Tuning an antibody against a bacterial endonuclease

The target, a bacterial endonuclease or one domain of it: MWFCYIVKCSDSSYYVGITKDLESRVSEHNAGYGSAYTAARRPVRLLWYEEHETRSSATKREGQIKRWRRAQKETLIAERSHSPV

The starting antibody Fv: VH: QVQLVQSGAEVKKPGASVKVSCKASGYTSTSYSDHWVRQAPGQGLEWMGTIADPYLGTNYAQKFQGRVSMTRDTSTSTVYMELSSLRYEDTAVYYCARAPGRRTRRGGEKITKYLEYWGQGTLVTVSS VL: QSVLTQPASVSGSPGQSITISCTGTSSDVGSDYEISWYQQHPGKAPKLMIYEDSKRPSGVSSRFSGSKSGNTASLTISGLQAEDEADYYCFSRIGFRVYVFGGGTKLTVL

Modelled complex:
């Protein structure tokens, strides 16, 4: 199982990624070991995720979402409230 | 070394709410999840929900959605479980438990999926 | 039906080996399926005996072993002793941050 996900950074920007272990990946971001982008913008909070059977499917979805404008990302997040809130 | 100490037993009337506390000591990692588990008299263990670091938040068993709230006070190392609209069948021992974090080879932490540390339990009796 | 199924009871004599099964349903396809096992004596909090299918915490006797094949996990207790008489529960994640206990197995040492 792969996850495609969106976190909200401390500056209110969004970061899109993929992982096999979403709980641990969010922890890595907040410990400063996730990416250079999120390390500079801690804390980050999980807003949205989507399950994918393959890495390829998750990667395609990640690329699609990264190209979206902010309003499109926000529409996606609002349509799916599976995130712990 | 690691201890989870829970608040004392409670007696409540149907329709009331109860809030059980669980204070952790001797644990310094921030990458862990806390779980609440209950056990009615003569019954098995029932998972109620989990709370992780403040950035992952909570997730509750479907049975308790809308009646349970789990919160954390990091300044006191205390986690809380509140159960509202109590019924007679909510009479149970309520346990807190912790799934620890483990360091990965990449320098981050993995939140484990097993309950290594347990509180002593809090009996909640719902009686009129 | 996302239920971990255990036998209600098992029994054995001192010195024997016994095995407790824990069977998941197909509804967990694609989840990270790791089993842990807990021992509970009357009036006590549960104690972790096996984690990540087969690992023992420090302080747990090597008489306890765990295994998993397909959707079935097994807890084996060798050299059965009177103090092993307790309830035993399996526990697994069945979805993203969703967990379940098995129904529990009462072990009687005769």
């Amino acid at each position: 199982m792969w996850f495609c996900y969106i976190v909200k950074c401390s500056d209110s920007s969004y970061y899109v990624g993929i992982t096999k272990d979403l709980e641990s990946r969010v922890s890595e971001h907040n410990a400063g070991y996730g990416s250079a982008y999120t390390a500079a913008r801690r804390p980050v909070r999980l807003l949205w995720y989507e399950e994918h059977e393959t890495r390829s499917s998750a990667t395609k979805r990640e690329g699609q979402i990264k190209r979206w404008r902010r309003a499109q990302k926000e529409t996606l997040i609002a349509e799916r409230s599976h995130s712990p809130v | 070394q690691v201890q989870l100490v829970q608040s004392g037993a409670e007696v409540k009337k149907p329709g009331a709410s109860v809030k059980v506390s669980c204070k952790a000591s001797g644990y310094t990692s921030t990458s862990y999840s806390d779980h609440w588990v209950r056990q009615a008299p003569g019954q098995g263990l029932e998972w109620m929900g989990t709370i992780a670091d403040p950035y992952l938040g909570t997730n509750y068993a479907q049975k308790f959605q809308g009646r349970v709230s789990m919160t954390r006070d990091t300044s006191t190392s205390t986690v809380y479980m509140e159960l509202s609209s109590l019924r007679y069948e909510d009479t149970a021992v309520y346990y807190c438990a912790r799934a620890p974090g483990r360091r990965t080879r990449r320098g981050g932490e993995k939140i484990t999926k097993y309950l290594e540390y347990w509180g002593q339990g809090t009996l909640v009796t719902v009686s009129s | 039906q996302s239920v971990l199924t255990q036998p209600a009871s098992v029994s054995g004599s001192p010195g024997q080996s016994i095995t407790i099964s824990c069977t998941g349903t197909s509804s967990d396809v694609g989840s990270d399926y790791e089993i842990s096992w807990y021992q509970q004596h009357p009036g006590k909090a549960p104690k972790l005996m096996i984690y990540e299918d087969s690992k023992r915490p420090s302080g747990v006797s090597s008489r306890f072993s765990g295994s998993k094949s397909g959707n079935t996990a097994s807890l084996t207790i060798s050299g059965l002793q009177a103090e092993d008489e307790a309830d035993y529960y399996c526990f697994s994640r069945i979805g993203f941050r969703v967990y379940v206990f098995g129904g529990g197995t009462k072990l009687t040492v005769l």

H: and L: mark the antibody's heavy and light chains, and residues without a prefix belong to the target. Numbering runs sequentially along each chain. All structures and outcomes here are computed, and none is measured.

The site spans a helix, including Glu23, Ser24 and Ser27, and neighbouring strands. At the start, H:Lys113 pairs with Asp21, while L:Arg93 and L:Arg97 pair with Glu23. H:Ser31 and the H:Ile111 backbone hydrogen-bond to the helix, and H:Leu56 leans on it. H:Tyr55 and L:Phe96 reach the strand around Leu46. Each variant is built on and compared with the reference, the best design so far.

1. Problem: Is this binder improved by H:Thr58 to Ser? Solution: It appears not; predicted binding stays about the same. This CDR-H2 threonine only grazes Pro84, and serine makes no lasting contact, although H:Leu56 now reaches Leu46. The missing methyl group seems to matter little, and the reference stays.

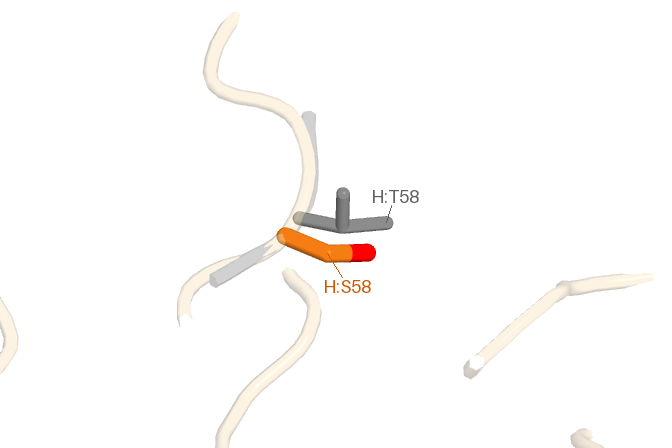
H:Thr58 to Ser, with the old side chain gray, the new one orange, and no target residue (blue in these close-ups) near enough to draw. Dashes in these pictures mark polar contacts in a single prediction; some don't hold up in repeat predictions, and the text doesn't count them.

2. Problem: Does H:Tyr55 to Leu make a better or a worse binder? Solution: A worse binder, by prediction. Tyrosine rests against Asn30, Pro43 and Val44 and shares a backbone hydrogen bond with Leu46. With leucine, the complex cannot be placed reliably. Perhaps the broad ring helps seat CDR-H2 against the strand.

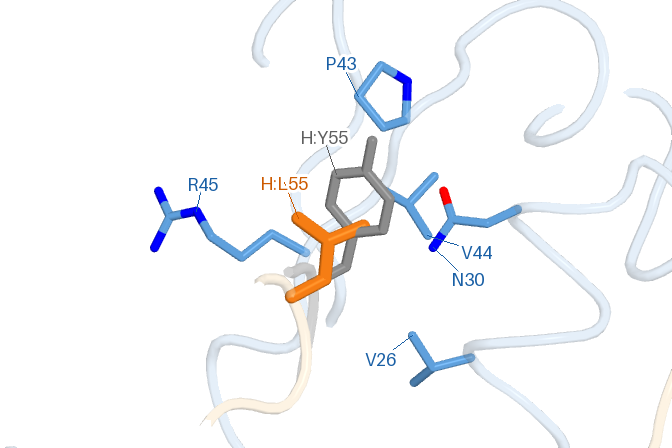
H:Tyr55 to Leu beside Asn30, Pro43 and Val44.

3. Problem: Are H:Asp53 to Ile, H:Leu56 to Ala and H:Gly57 to Phe together beneficial, detrimental or neutral? Solution: Detrimental, in the model. H:Asp53 skims Ser27 and H:Gly57 has no regular partner, but H:Leu56 covers Glu23 and Val26. Losing that cover may hurt, though the variant's position is too uncertain to say.

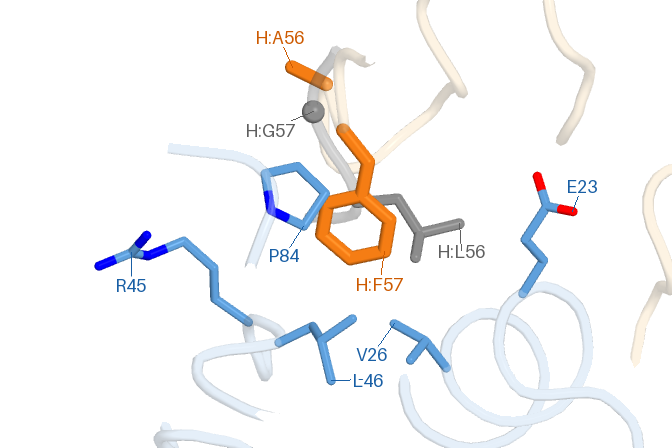
H:Gly57 to Phe and H:Leu56 to Ala, laid onto the earlier pose, near Glu23, Val26 and Leu46.

4. Problem: Gain, loss or no change from H:Asn59 to Lys, H:Gly108 to Tyr and H:Ile111 to Tyr? Solution: A large predicted gain. H:Lys59 hydrogen-bonds to Tyr49, where asparagine had no partner. In CDR-H3, H:Tyr108 spreads over Glu28, Ala31 and Tyr33, while glycine only brushed Tyr33. H:Tyr111 keeps the backbone bond to Ser24 and adds contact with Glu23 and Ser27. Meanwhile H:Tyr55 trades Asn30 for Arg45, and L:Arg97 loses its salt bridge. Tyrosine's flat ring and polar tip plausibly suit this polar helix, but the credit is shared. All three mutations enter the reference.

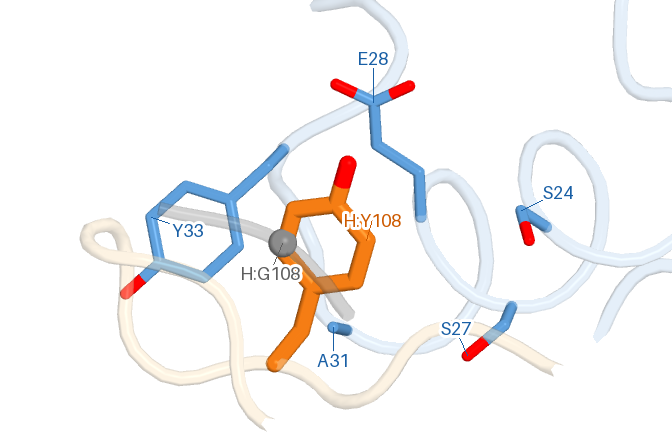
H:Gly108 to Tyr beside Glu28, Ala31 and Tyr33.

5. Problem: Does a variant with H:Thr58 to Val, H:Tyr111 to Asn and L:Arg93 to Asn lose or gain affinity? Solution: It loses predicted affinity. H:Asn111 hydrogen-bonds to Glu23 but gives up the ring's packing and the Ser24 bond. Neutral L:Asn93 drops the Glu23 salt bridge, and H:Val58 merely skirts Pro84 and Val85. The bonds from H:Ser31 and H:Glu109 to Ser27 also vanish, suggesting a looser hold on the helix.

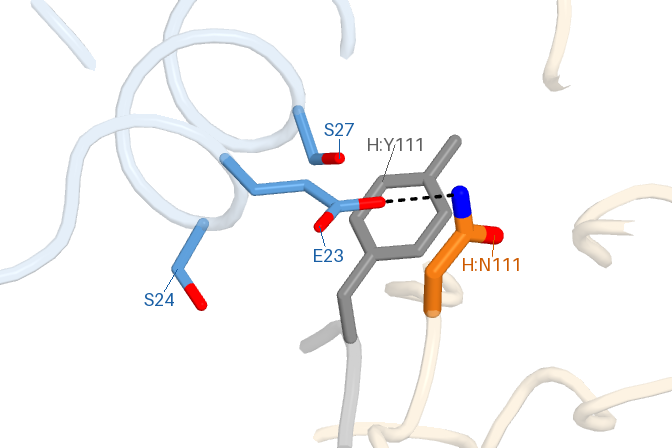
H:Tyr111 to Asn beside Glu23, Ser24 and Ser27.

6. Problem: Is the binder improved by H:Pro54 to Gln? Solution: It appears not; the prediction hardly moves. Both residues make only glancing contact with Arg45, so this CDR-H2 position probably contributes little directly. Proline stays.

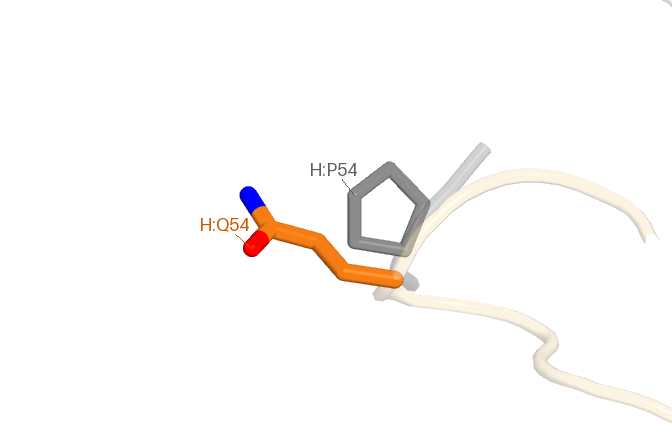
H:Pro54 to Gln, with no target residue near enough to draw.

7. Problem: Do H:Gly57 to Leu, H:Tyr108 to Gly and L:Tyr33 to Lys make a better or a worse binder? Solution: The model expects a worse binder. H:Leu57 finds Leu46 and Tyr49, and L:Arg97 regains its salt bridge. However, H:Gly108 abandons Glu28 and Ala31 and scarcely reaches Tyr33, while L:Lys33 loses a faint touch on Met1. Removing the H:Tyr108 ring is the likeliest cost, though it is not tested alone.

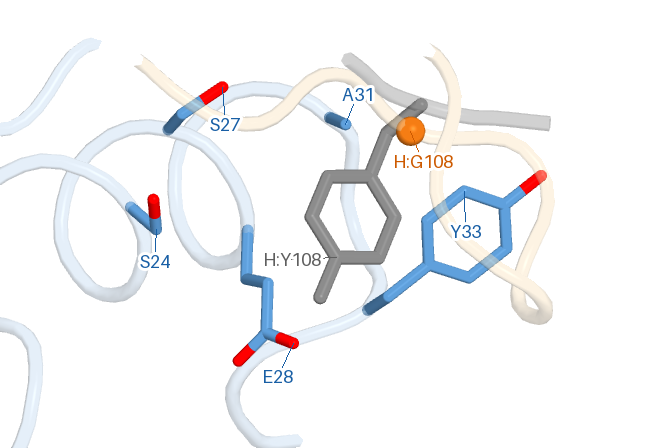
H:Tyr108 to Gly beside Glu28, Ala31 and Tyr33.

8. Problem: Which label fits H:Pro54 to Tyr, H:Arg106 to Ile and H:Glu109 to Thr: beneficial, detrimental or neutral? Solution: Strongly detrimental, as predicted. H:Arg106 forms a salt bridge with Glu28 and both hydrogen-bonds to and lies against Tyr33. Short, uncharged isoleucine hardly reaches either, which may explain the drop. H:Tyr54 settles against Arg45 as H:Tyr55 leaves it. H:Thr109 keeps the backbone bond to Ser27, but H:Ser31 loses its bond there.

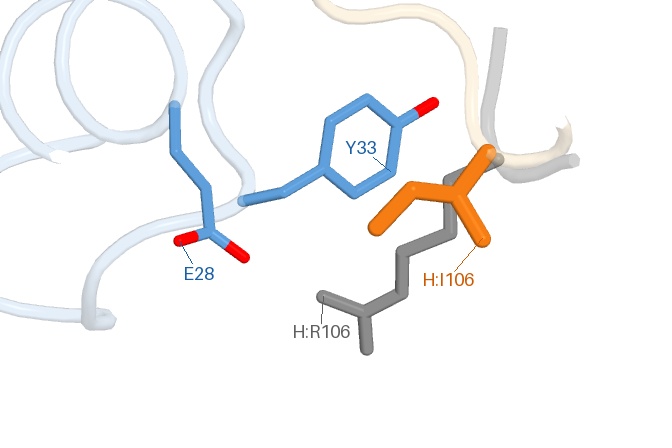
H:Arg106 to Ile beside Glu28 and Tyr33.

9. Problem: Gain, loss or no change from H:Tyr111 to Leu, H:Lys113 to His and L:Gly95 to His? Solution: A computed loss. H:Leu111 keeps none of tyrosine's hold on the helix. H:His113 swaps the Asp21 salt bridge for a hydrogen bond to Glu23, and L:His95 bonds to Glu51, which glycine only approached. The new bonds apparently cannot repay what is lost.

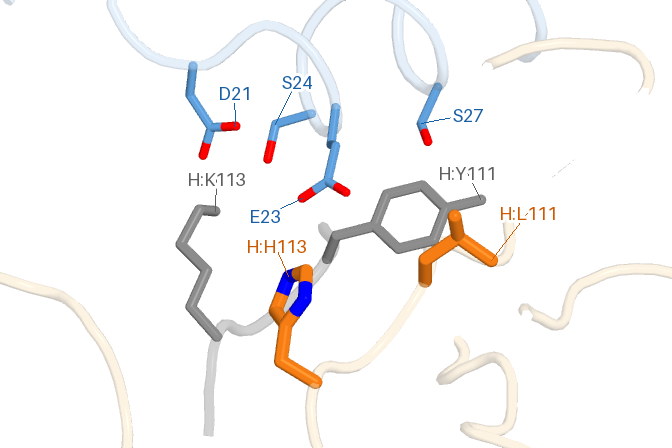
H:Tyr111 to Leu and H:Lys113 to His near Asp21, Glu23, Ser24 and Ser27.

10. Problem: Does affinity fall or rise with H:Glu109 to Arg, H:Lys113 to Ile and L:Gly95 to Asn? Solution: Predicted affinity falls sharply. In the reference, the H:Glu109 backbone bonds to Ser27, H:Lys113 pairs with Asp21 and L:Gly95 sits near Glu51. The mutations reverse one charge and remove another, but no trustworthy complex emerges to show which matters.

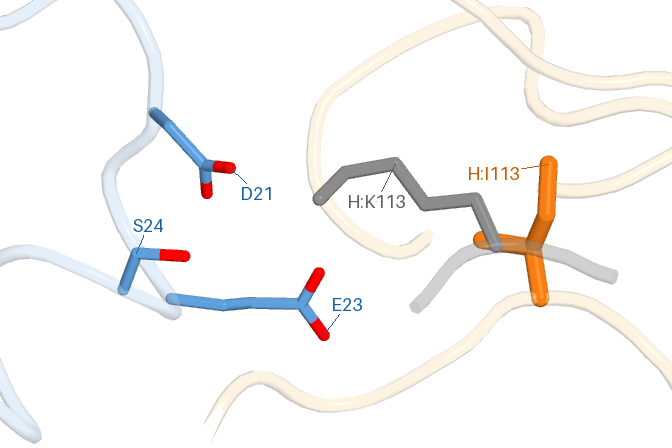
H:Lys113 to Ile near Asp21, Glu23 and Ser24.

11. Problem: Is the binder improved by H:Leu56 to Asn, H:Tyr108 to Lys and L:Phe96 to Leu? Solution: It appears not; modelled binding worsens greatly. All three original residues supply packing, with L:Phe96 nestled among Phe3, Leu22, Glu23, Leu46 and Tyr49. The variant has no dependable placement, perhaps because so much nonpolar contact is put at risk at once.

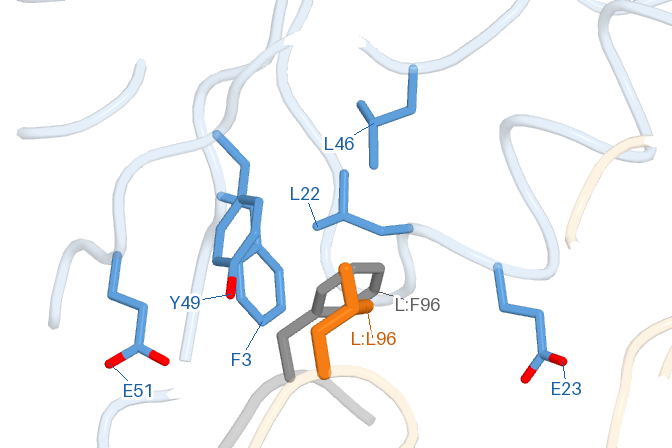
L:Phe96 to Leu among Phe3, Leu22, Leu46 and Tyr49.

12. Problem: Better or worse with H:Ser31 to Met, L:Phe96 to Leu and L:Arg97 to Ile? Solution: Worse, the model predicts. H:Met31 loses serine's hydrogen bond to Ser27, and the smaller L:Leu96 no longer reaches Phe3 or Leu46. L:Ile97 stays against Glu23 and adds a backbone bond to it, but the backbone bonds from H:Glu109 and H:Tyr111 disappear. An underfilled pocket and a weaker hold on the helix could both contribute.

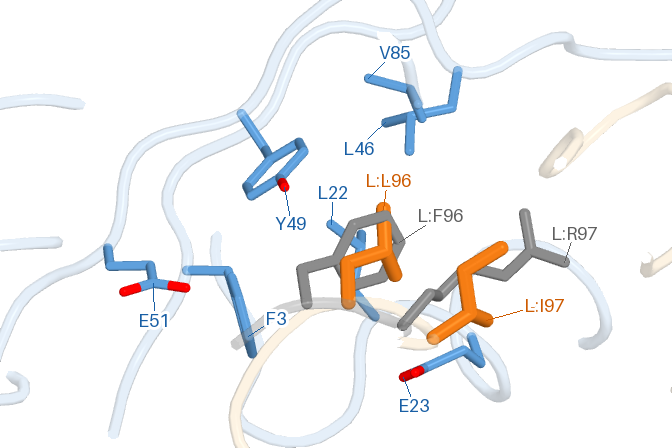
L:Phe96 to Leu and L:Arg97 to Ile near Phe3, Glu23, Leu46 and Tyr49.

13. Problem: Are H:Arg106 to Gly, H:Tyr111 to Leu and L:Phe96 to Tyr beneficial, detrimental or neutral? Solution: Detrimental, by prediction. H:Gly106 retains only a backbone bond to Tyr33, and H:Leu111 meets only Glu23. L:Tyr96 exchanges Phe3 for Pro84, and H:Tyr55 loses its backbone bond to Leu46. New salt bridges from L:Arg93 to Asp21 and L:Arg97 to Glu23 do not seem to compensate.

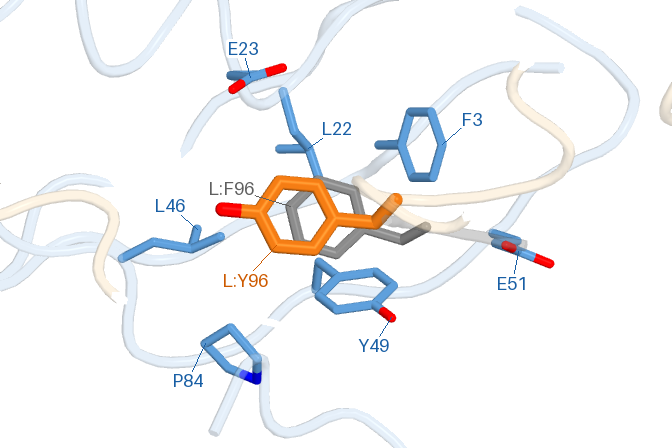
L:Phe96 to Tyr near Phe3, Leu22, Leu46, Tyr49 and Pro84.

14. Problem: Gain, loss or no change from L:Arg97 to Leu? Solution: A large computed gain. In the reference, this CDR-L3 arginine lies against Glu23 without a salt bridge. Leucine keeps the contact and adds a backbone hydrogen bond, as isoleucine did in variant 12. A compact nonpolar side chain may let the backbone settle against Glu23, which already has a charged partner in L:Arg93. This mutation earns the credit alone and joins the reference.

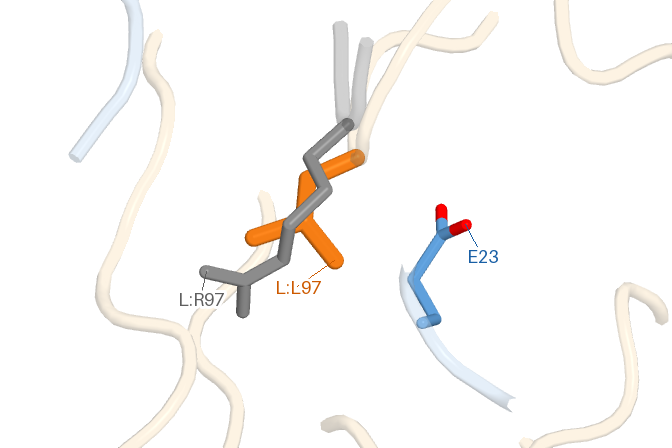
L:Arg97 to Leu beside Glu23.

15. Problem: Does a variant with L:Gly30 to Ala, L:Arg93 to His and L:Leu97 to Gly lose or gain affinity? Solution: It is predicted to lose a great deal. L:Gly30 has no stable contact, but the other two both hold Glu23. Histidine is mostly uncharged and glycine has no side chain to pack, so that hold may fail. The modelled complex is too uncertain to confirm this.

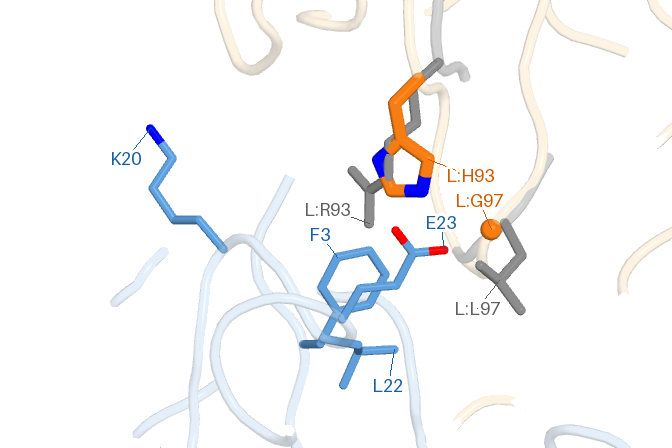
L:Arg93 to His and L:Leu97 to Gly near Lys20, Leu22 and Glu23.

16. Problem: Is the binder improved by H:Thr58 to Ser, L:Tyr33 to Met and L:Arg93 to Lys? Solution: It appears so; predicted binding improves. L:Lys93 preserves the Glu23 salt bridge, H:Ser58 just reaches His82, and L:Met33 gives up light contact with Met1 and Phe3. H:Lys113 loses its pairing with Asp21. These contacts do not explain the gain. All three mutations are carried into the reference.

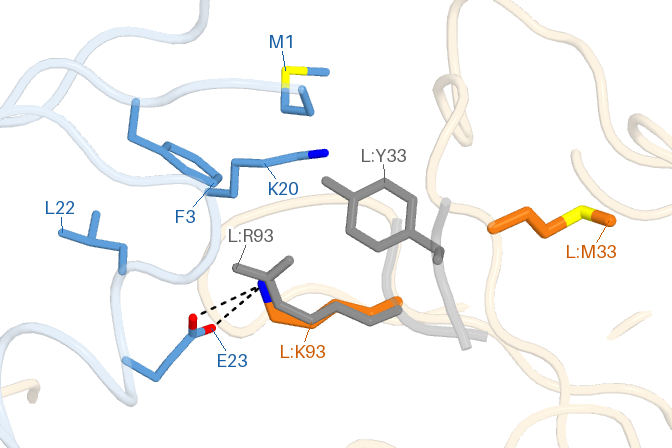
L:Arg93 to Lys and L:Tyr33 to Met near Met1, Phe3 and Glu23.

17. Problem: Do H:Tyr55 to Phe, H:Glu109 to Lys and L:Gly95 to Phe make a better or a worse binder? Solution: A much worse one, in the model. H:Phe55 keeps Pro43 and the Leu46 bond but lets go of Arg45. L:Phe95 gains packing against Phe3, Tyr49 and Glu51, and L:Lys93 adds a salt bridge to Asp21. Yet H:Lys109 loses the backbone bond to Ser27, and H:Tyr111 loses its bond to Ser24, suggesting that CDR-H3 is unseated.

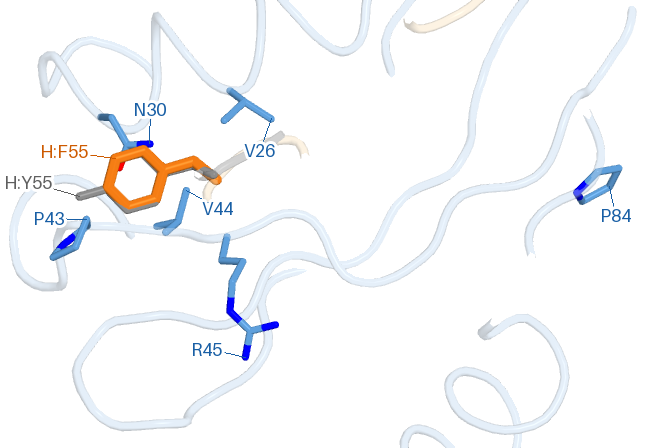
H:Tyr55 to Phe beside Pro43, Val44 and Arg45.

18. Problem: Are H:Gly57 to Glu, H:Tyr111 to Arg and L:Lys93 to Arg beneficial, detrimental or neutral? Solution: Strongly detrimental, as computed. Salt bridges multiply: H:Glu57 pairs with Arg80, H:Arg111 with Glu23, and L:Arg93 with Asp21 as well as Glu23. But the antibody shifts. H:Arg111 bonds to Ser27 while losing the backbone bond to Ser24, and H:Ser31 and H:Glu109 release Ser27. Added charge pairs seem a poor substitute for the earlier fit.

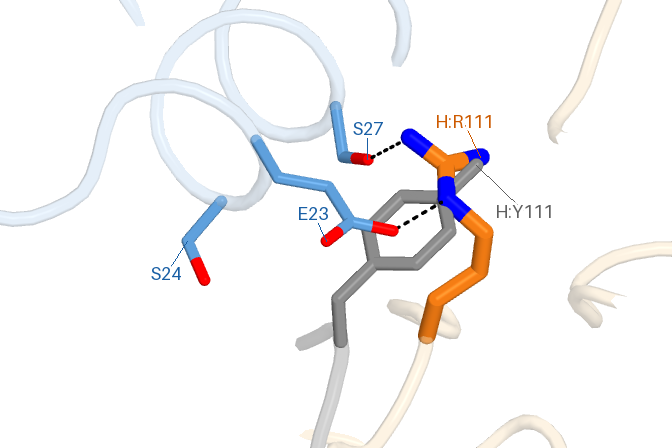
H:Tyr111 to Arg beside Glu23, Ser24 and Ser27.

The best design is variant 16, which also carries the mutations of variants 4 and 14. It is predicted to bind far better than the start, with a confidently modelled interface.

Its sequence: VH: QVQLVQSGAEVKKPGASVKVSCKASGYTSTSYSDHWVRQAPGQGLEWMGTIADPYLGSKYAQKFQGRVSMTRDTSTSTVYMELSSLRYEDTAVYYCARAPGRRTRRGYEKYTKYLEYWGQGTLVTVSS VL: QSVLTQPASVSGSPGQSITISCTGTSSDVGSDMEISWYQQHPGKAPKLMIYEDSKRPSGVSSRFSGSKSGNTASLTISGLQAEDEADYYCFSKIGFLVYVFGGGTKLTVL

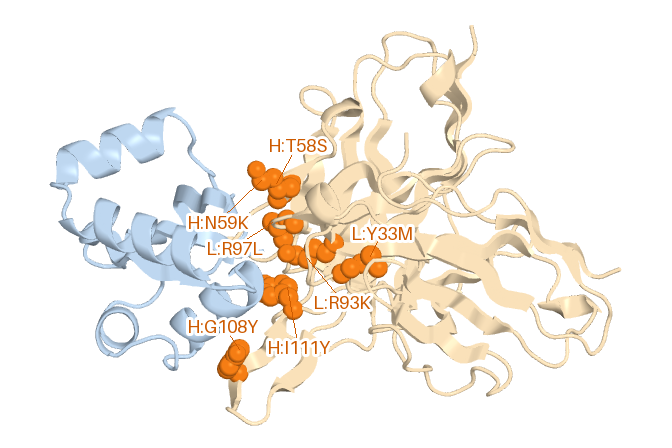
The final complex, with the target pale blue, the binder pale orange and side chains that differ from the start as orange spheres.

So what does this target want? Along the helix, the predictions favor tyrosines at H:108 and H:111, a small hydrogen-bonding serine at H:31, and arginine at H:106 facing Glu28. At Glu23, they favor a positive side chain at L:93 beside leucine at L:97, the only improvement traced to a single mutation. Toward the strands, they favor phenylalanine at L:96 to fill the largely nonpolar pocket, tyrosine at H:55, leucine at H:56, and lysine at H:59 reaching Tyr49. H:54 and H:58 tolerate the single substitutions tried.

The predictions disfavor shrinking the aromatic residues, removing the charges at H:106 and L:93, and disturbing the CDR-H3 backbone bonds to Ser24 and Ser27. Extra salt bridges do not rescue variants that lose this fit. Most of these preferences come from combined mutations, so they remain inferences about each position.